Design review of a helical minibinder for glycine cleavage system H protein

Target, glycine cleavage system H protein: MASTLRIVSRALPRASGTLCRATSAAPVRVLGTPLSRRHLSGTAARFEIVKRYTEDHEWISYDTETGVGTIGITNYAQEKLGEVVFIELPEVDSTVEADDSIGAVESVKSASDIMSPVTGEVIEVNDALSEKPKLINEDPEGGDGWIVKINVAEEEVERLQEELMDEAAYERFTQE

Starting binder: DELEDLRERLLKRLDKLIEKFEERMERARSEEEMEKIIEKFMKRMREYRKAFERLEEMLRRERQ

Predicted structure:
Amino acid sequence: MASTLRIVSRALPRASGTLCRATSAAPVRVLGTPLSRRHLSGTAARFEIVKRYTEDHEWISYDTETGVGTIGITNYAQEKLGEVVFIELPEVDSTVEADDSIGAVESVKSASDIMSPVTGEVIEVNDALSEKPKLINEDPEGGDGWIVKINVAEEEVERLQEELMDEAAYERFTQE
Amino acid sequence: DELEDLRERLLKRLDKLIEKFEERMERARSEEEMEKIIEKFMKRMREYRKAFERLEEMLRRERQ
């Protein structure tokens, strides 16, 4: 009886709890700023940018907080097109459906239609592209070369997150 | 040669734009709808004009 009592008090597997704590204290410096500090993980997960890609070489950057998706073409696509001379932009306030053509890019070498990755309502277009189409070549995936912003239809959000390619999948796709 | 191909592609797009404009005007059911179709068409025509101007400048430079 006495040995059993001592074993119980000593055998408390605090090491597993301690190990978990030590692991979380590890300097995951990648999290070292806002996420870990505020960190109710649910809050952090709700404010997220989700970037996805299509087989037609479009990207979409979806802001889960606002429901707005920003769309453009990939660096791979602009390299294949060459110097862009003209881009046809969609109409603001129009509704577009997934896989419908929302615009077109004309370059010296070739042309390509831009397909919408998602269904939604067009809320903004990058009017700077009408004046300087080469922004698509110079900053295709950044703040100057984006093409359209769409208010993504609520029913599309799950498909966007689960069915469109992430960056790793897209890189594999372009290598084939 | 590539610039001439680009000119032809732009002209074909413009023809398609005109065809779609005519089709939308035939389907329009109100004066308000027609005015919106015309406004959008005129905006796109200005975009094409700018594109042809860029093309002509590129052609002019190539002749240098």
């Amino acid at each position: 009886m006495a040995s059993t009592l001592r074993i119980v008090s000593r055998a408390l597997p605090r090491a597993s709890g301690t190990l978990c704590r030590a692991t979380s204290a590890a300097p995951v410096r990648v999290l070292g700023t806002p996420l870990s500090r505020r960190h109710l993980s649910g809050t952090a997960a709700r404010f997220e940018i989700v970037k996805r890609y299509t087989e037609d070489h479009e990207w979409i950057s979806y802001d889960t907080e606002t429901g707005v998706g920003t769309i453009g073409i990939t660096n791979y696509a602009q390299e294949k097109l060459g110097e862009v001379v003209f881009i046809e932009l969609p109409e603001v306030d129009s509704t577009v459906e997934a896989d419908d053509s929302i615009g077109a890019v004309e370059s010296v070498k070739s042309a390509s239609d831009i397909m919408s990755p998602v269904t939604g309502e067009v809320i903004e277009v990058n009017d700077a592209l009408s004046e300087k189409p080469k922004l698509i070549n110079e900053d295709p995936e950044g703040g100057d070369g984006w093409i359209v912003k769409i208010n993504v239809a609520e029913e599309e959000v799950e498909r966007l997150q689960e069915e469109l390619m992430d960056e790793a999948a897209y890189e594999r796709f372009t290598q084939e | 040669d590539e610039l001439e191909d680009l000119r032809e592609r732009l002209l074909k797009r413009l023809d398609k734009l005109i065809e779609k404009f005519e089709e939308r005007m035939e389907r329009a059911r109100s004066e308000e709808e027609m005015e919106k179709i015309i406004e959008k068409f005129m905006k796109r025509m200005r975009e094409y004009r700018k594109a042809f101007e860029r093309l002509e400048e590129m052609l002019r430079r190539e002749r240098q």

The site spanned the target's strand residues V85 to E88, E106 and S107, the loops around E91 and V108, and a helical patch from D127 to P133. The binder laid two helices across it and was 64 residues long, so every higher residue number below belongs to the target. All structures and binding changes were computed, and none was confirmed by measurement. Each candidate was made from, and compared with, the best design so far, called the reference.

The first candidate, L6->M, changed a first-helix leucine that rested on target V85. The substitution was predicted to compromise affinity. Methionine kept V85 and also reached E106 and S107, so lost contacts did not explain the result; its greater flexibility may have been a cost.

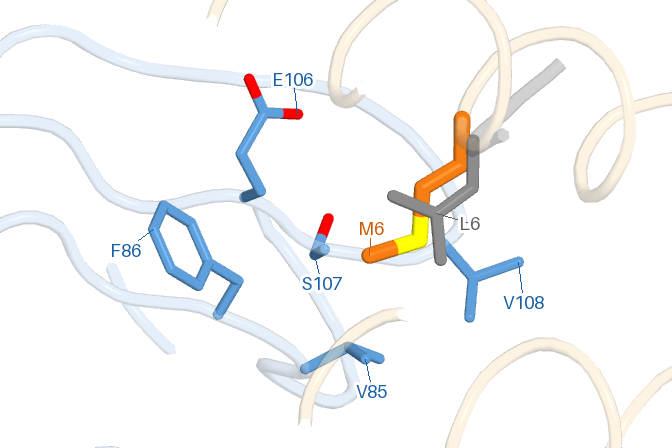
L6->M near target V85, E106 and S107, with the old side chain gray, the new one orange and target residues blue. Throughout, dashed lines are the polar contacts of just the one model drawn; the description keeps to bonds found in a majority of the models.

L10->A shortened a leucine that lay against target F86. Predicted affinity declined steeply from the reference, and the binder could not be placed reliably. Alanine probably left too little nonpolar surface to cover the aromatic ring.

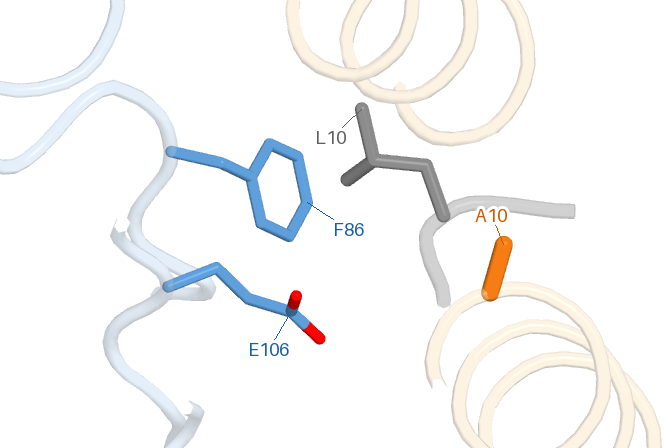
L10->A beside target F86 and E106.

In E2->L + R44->T + A51->K, the glutamate had grazed target V108 and K109, the arginine had hydrogen-bonded to the L89 backbone, and the alanine had sat against F86. Computed affinity decreased sharply, leaving no dependable pose. A long, charged lysine beside F86 was a plausible cause, though it was not tested alone.

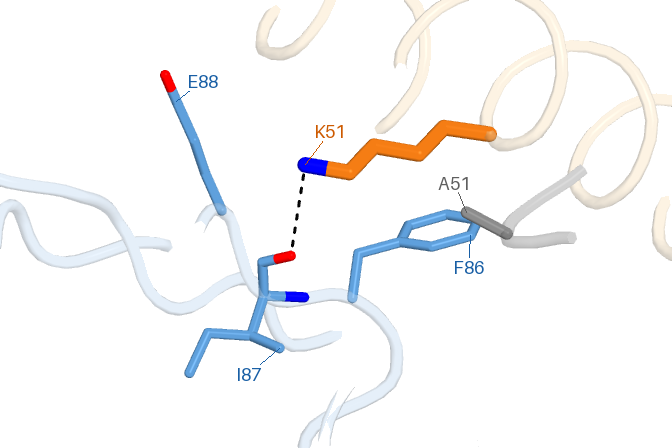
A51->K beside target F86, I87 and E88.

R9->Q replaced an arginine that lay along target E106 and S110, formed a salt bridge with E106, and hydrogen-bonded to the backbone of S107 and S110. Modelled binding was greatly reduced, and no clear bound arrangement emerged. Glutamine, shorter and neutral, probably could not serve both the carboxylate and the backbone.

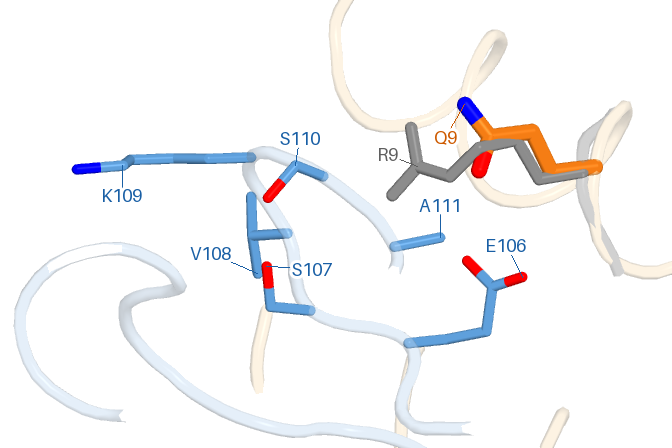
R9->Q laid onto the reference pose, near target E106, S107 and S110.

M58->L altered a second-helix methionine packed against target V85 and V108. With it in place, the binder was predicted to outbind the reference, and it was carried forward. Leucine only brushed E83, V85 and V108, so the gain may have come from its lower flexibility or good fit in a helix.

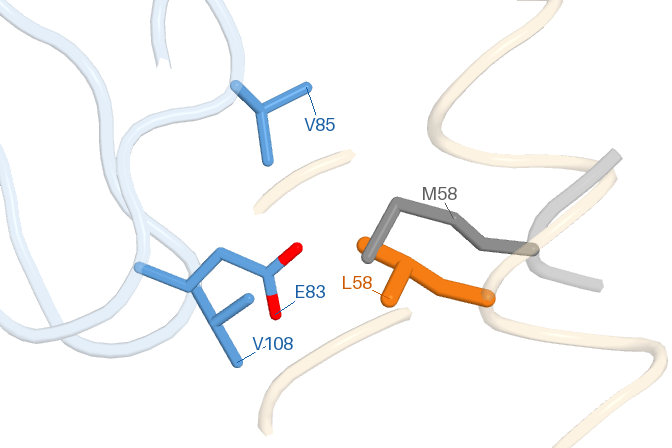
M58->L near target E83, V85 and V108.

A51->L + R54->Q changed the alanine against target F86 and an arginine that touched V85 and P133 while hydrogen-bonding to the backbone of V85, S130 and E131. The pair severely compromised predicted affinity and gave no trustworthy pose. Crowding at F86, loss of the arginine's reach, or both could have been responsible.

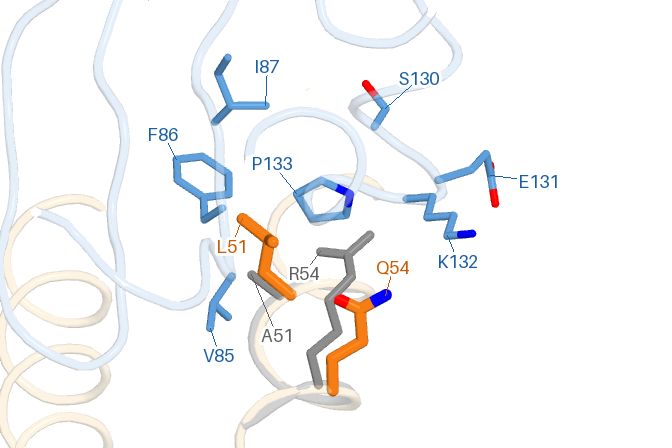
A51->L + R54->Q laid onto the reference pose, near target V85, F86 and P133.

K40->Y replaced a lysine that leaned on target E91 in a salt bridge. Predicted affinity improved, making this the reference. Tyrosine still lay against E91, although the salt bridge was gone, as was binder R44's hydrogen bond to the L89 backbone. A broad ring may have suited this loop better than a mobile charge.

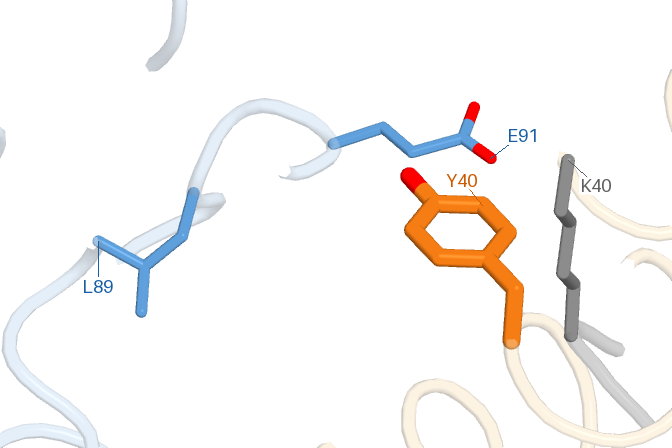
K40->Y beside target L89 and E91.

L3->W + R9->D + R44->N changed a leucine on target V108, the arginine engaging E106, S107 and S110, and another arginine now paired with E88. Computed affinity fell far below the reference, with no reliable placement. Aspartate probably repelled E106, consistent with the sensitivity seen in R9->Q, but the other substitutions may have contributed.

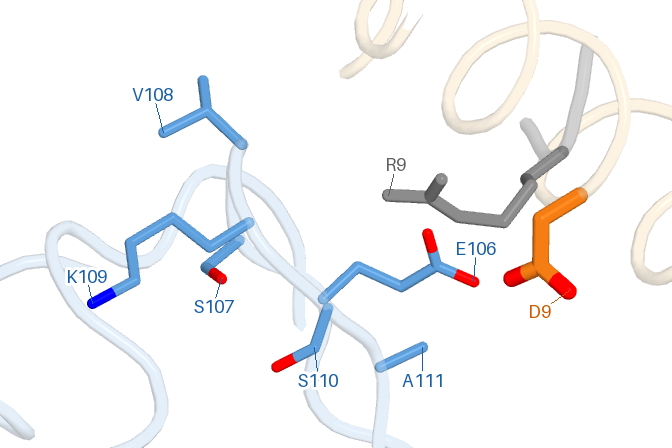
R9->D near target E106, S107 and S110.

In E47->F + K50->L + L58->F, the glutamate had hydrogen-bonded to target S130, the lysine had paired with E131, and the leucine had skimmed V85 and V108. Modelled binding was much reduced, and the pose was uncertain. The effects of removing polar contacts and adding bulk could not be separated.

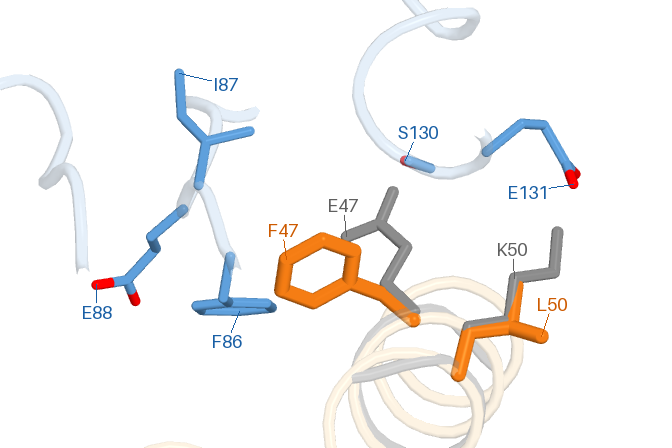
E47->F + K50->L laid onto the reference pose, near target F86, S130 and E131.

E2->T + R54->Q changed the first-helix glutamate that grazed target V108 and K109, and the second-helix arginine that rested on V85 and P133 while hydrogen-bonding to the backbone of V85 and S130. Predicted affinity dropped far below the reference. T2 lay against V108, and Q54 kept its contact with V85 but lost P133 and both backbone hydrogen bonds. Losing the arginine's reach was the likelier cause, in keeping with A51->L + R54->Q, though neither candidate isolated it.

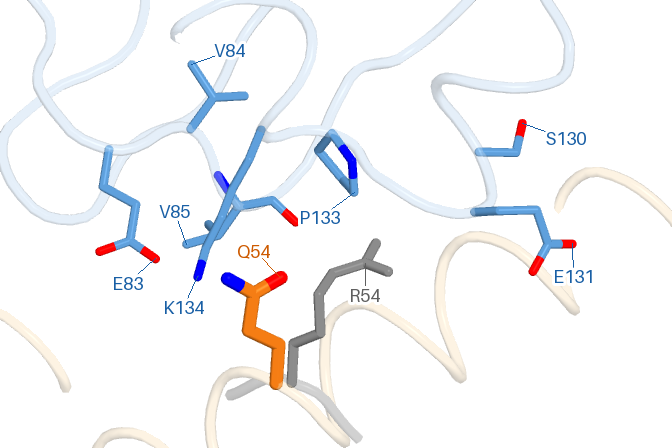
R54->Q near target V85, S130 and P133.

E47->L changed only the glutamate bonded to target S130. The binder was predicted to underperform the reference by a wide margin. Leucine still touched S130 but could not hydrogen-bond to it, and binder K43 lost its salt bridge to D127. In this background, the glutamate seemed to help hold the target's helical patch.

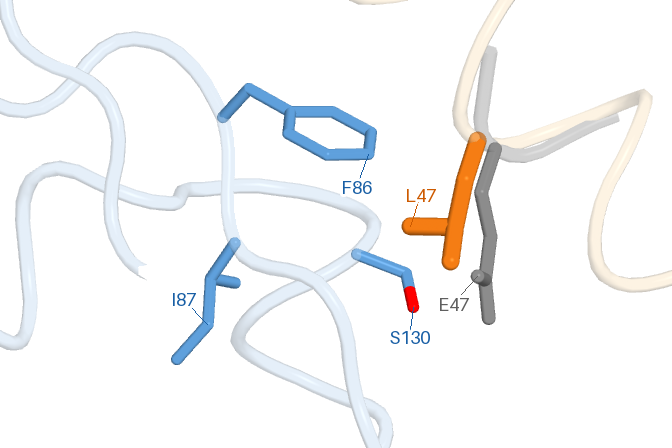
E47->L beside target F86, I87 and S130.

Y48->F + K50->V changed a tyrosine on target F86 and the lysine paired with E131. Together they boosted predicted affinity and were kept. F48 stayed on F86, while V50 lay against E131 and P133. Binder L6 gained contact with V108, and R13 and E47 with F86; R44 lost its E88 salt bridge, and R54 its hold on P133 and the V85 backbone. Better nonpolar packing may have outweighed those losses, though neither substitution could be credited alone.

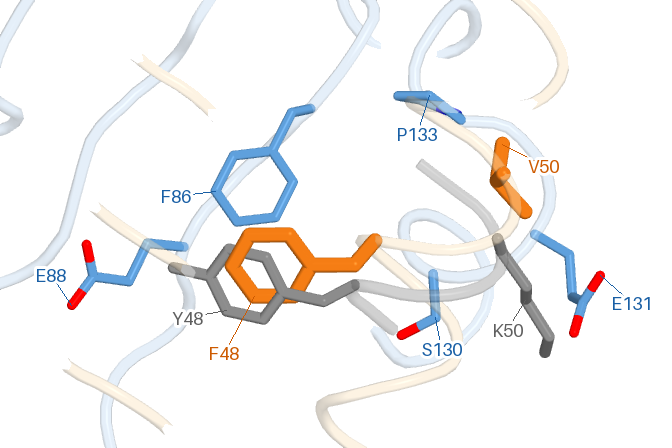
Y48->F + K50->V near target F86, E131 and P133.

E47->A trimmed the glutamate that now touched target F86 as well as bonding to S130. Predicted affinity showed a large decline from the reference, and no convincing pose was found. As with leucine, losing the hydrogen bond may have been costly in these surroundings.

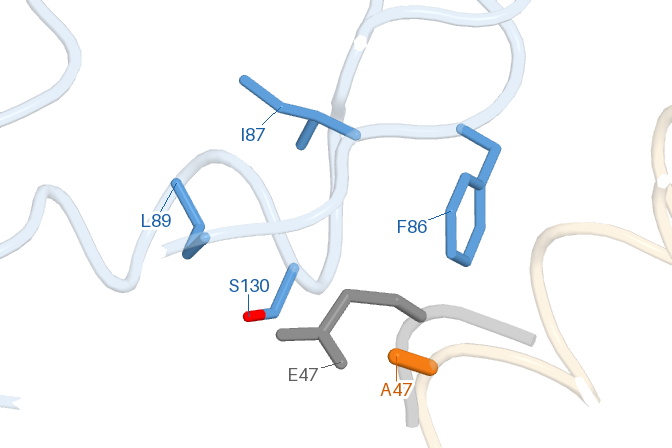
E47->A laid onto the reference pose, near target F86 and S130.

K12->R exchanged a first-helix lysine that had no lasting contact with the target. Computed affinity roughly matched the reference, which was retained. Arginine found no steady partner either, as might be expected of a conservative change outside the interface.

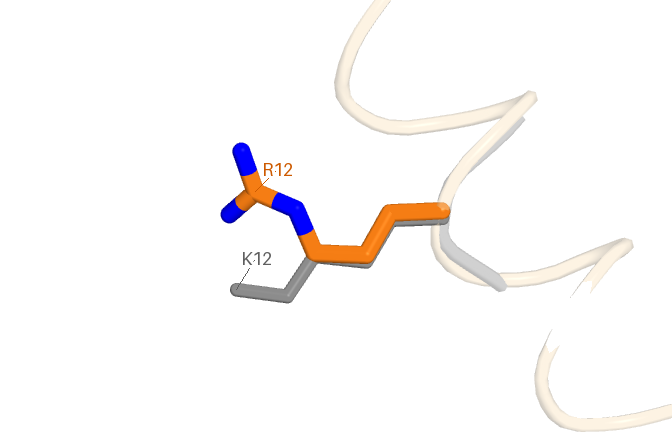
K12->R, with no target residue close enough to draw.

In K36->R + R44->V + E47->A, the lysine had lacked a steady partner, the arginine had grazed target L89, D127 and S130, and the glutamate had engaged F86 and S130. Modelled binding improved, and all three were carried forward. R36 brushed E91, V44 brushed F86 and E88, and A47 sat against F86 and S130. Binder Y40 gained contact with P90 and a hydrogen bond to the L89 backbone, while L3 left V108. Since E47->A alone had fared badly, its effect depended on its companions; shrinking positions 44 and 47 together perhaps let the helix settle differently.

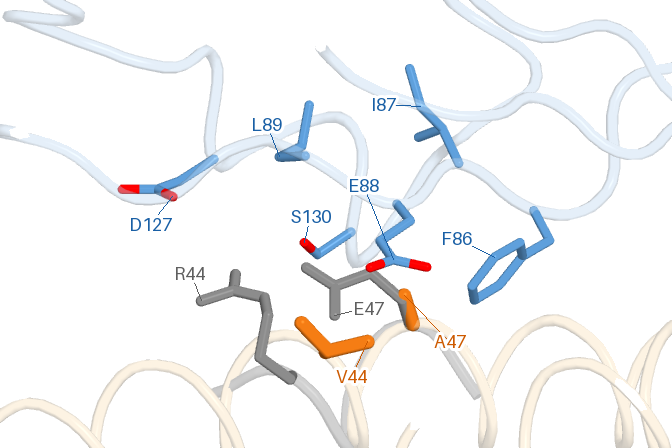
R44->V + E47->A near target F86, E88, L89 and S130.

E32->R + A47->E + F48->L changed a glutamate without steady target contact, the alanine on target F86 and S130, and the phenylalanine on F86. The binder was predicted to underperform the reference. R32 remained unengaged, E47 regained the S130 hydrogen bond, and L48 still met F86. Binder R9, V44 and A51 gained contacts with the V108 backbone, F86 and V85 respectively, but L10 left F86, and R49 and V50 left E131. Poorer packing around F86 was a possible cause, not traceable to one substitution.

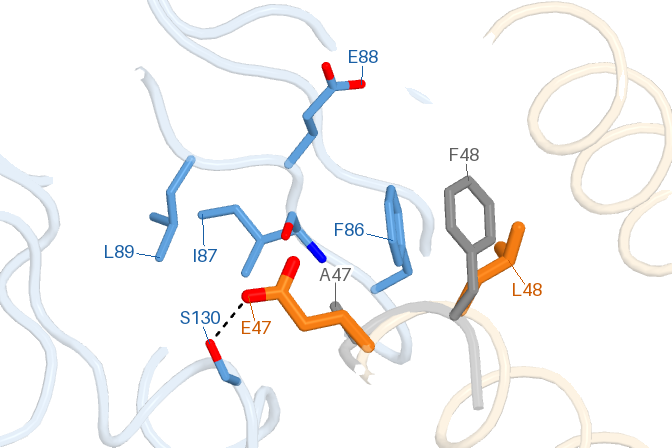
A47->E + F48->L near target F86 and S130.

K43->E reversed the charge of a lysine paired with target D127. The substitution essentially spared predicted affinity, and the reference stood. Glutamate sat near the like charge of D127 but hydrogen-bonded to S130, which may have offset the repulsion.

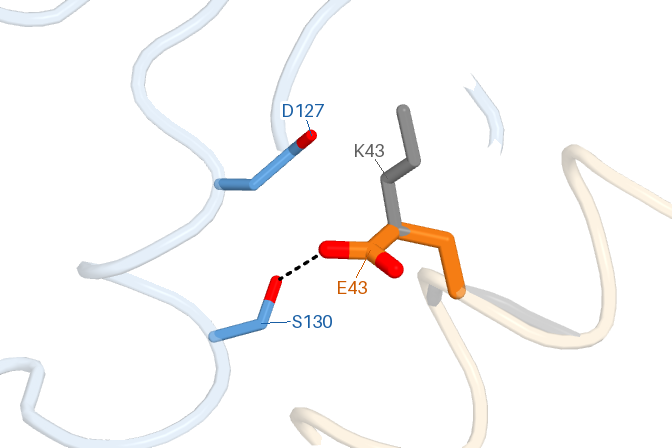
K43->E near target D127 and S130, with the earlier binder laid onto the new pose.

The best design carried K36->R + K40->Y + R44->V + E47->A + Y48->F + K50->V + M58->L. It was predicted to bind far better than the start, with a confidently modelled interface.

Final binder: DELEDLRERLLKRLDKLIEKFEERMERARSEEEMERIIEYFMKVMRAFRVAFERLEELLRRERQ

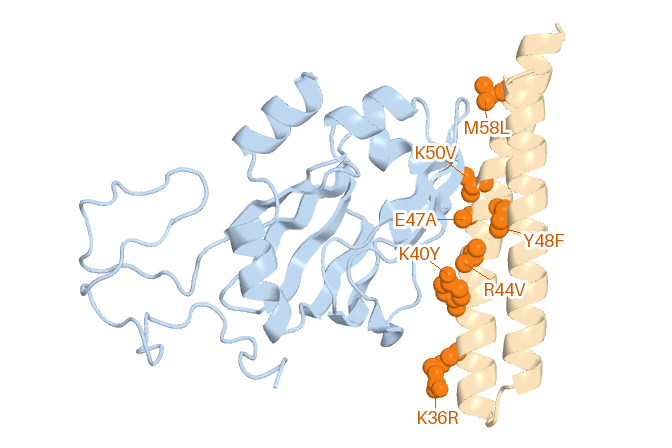
The final complex, with the target pale blue, the binder pale orange and side chains that differ from the start as orange spheres.

The predictions favored a close, largely nonpolar enclosure of target F86, supplied by binder L10, A47, F48 and A51 together with R13. They also favored arginine at position 9, which joined R13 in pairing with target E106 and reached the backbone of S107 and S110. Single substitutions supported leucine at 6, 10 and 58, and tyrosine at 40 against the target's L89 to E91 loop. Valine at 50, against E131 and P133, and the small residues at 44 and 47 were supported only in combinations. Basic binder residues K20, R24, K43, R46, R49 and R54 met the surrounding acidic groups, although the charge at 43 appeared dispensable.

The predictions disfavored shortening L10, removing the charge of R9, and replacing E47 while R44 remained. Larger residues at 51 and glutamine at 54 also warranted caution, though each was tried only alongside other changes. Extra contacts alone were a poor guide to predicted binding, and neighbouring positions on a helix were best judged together.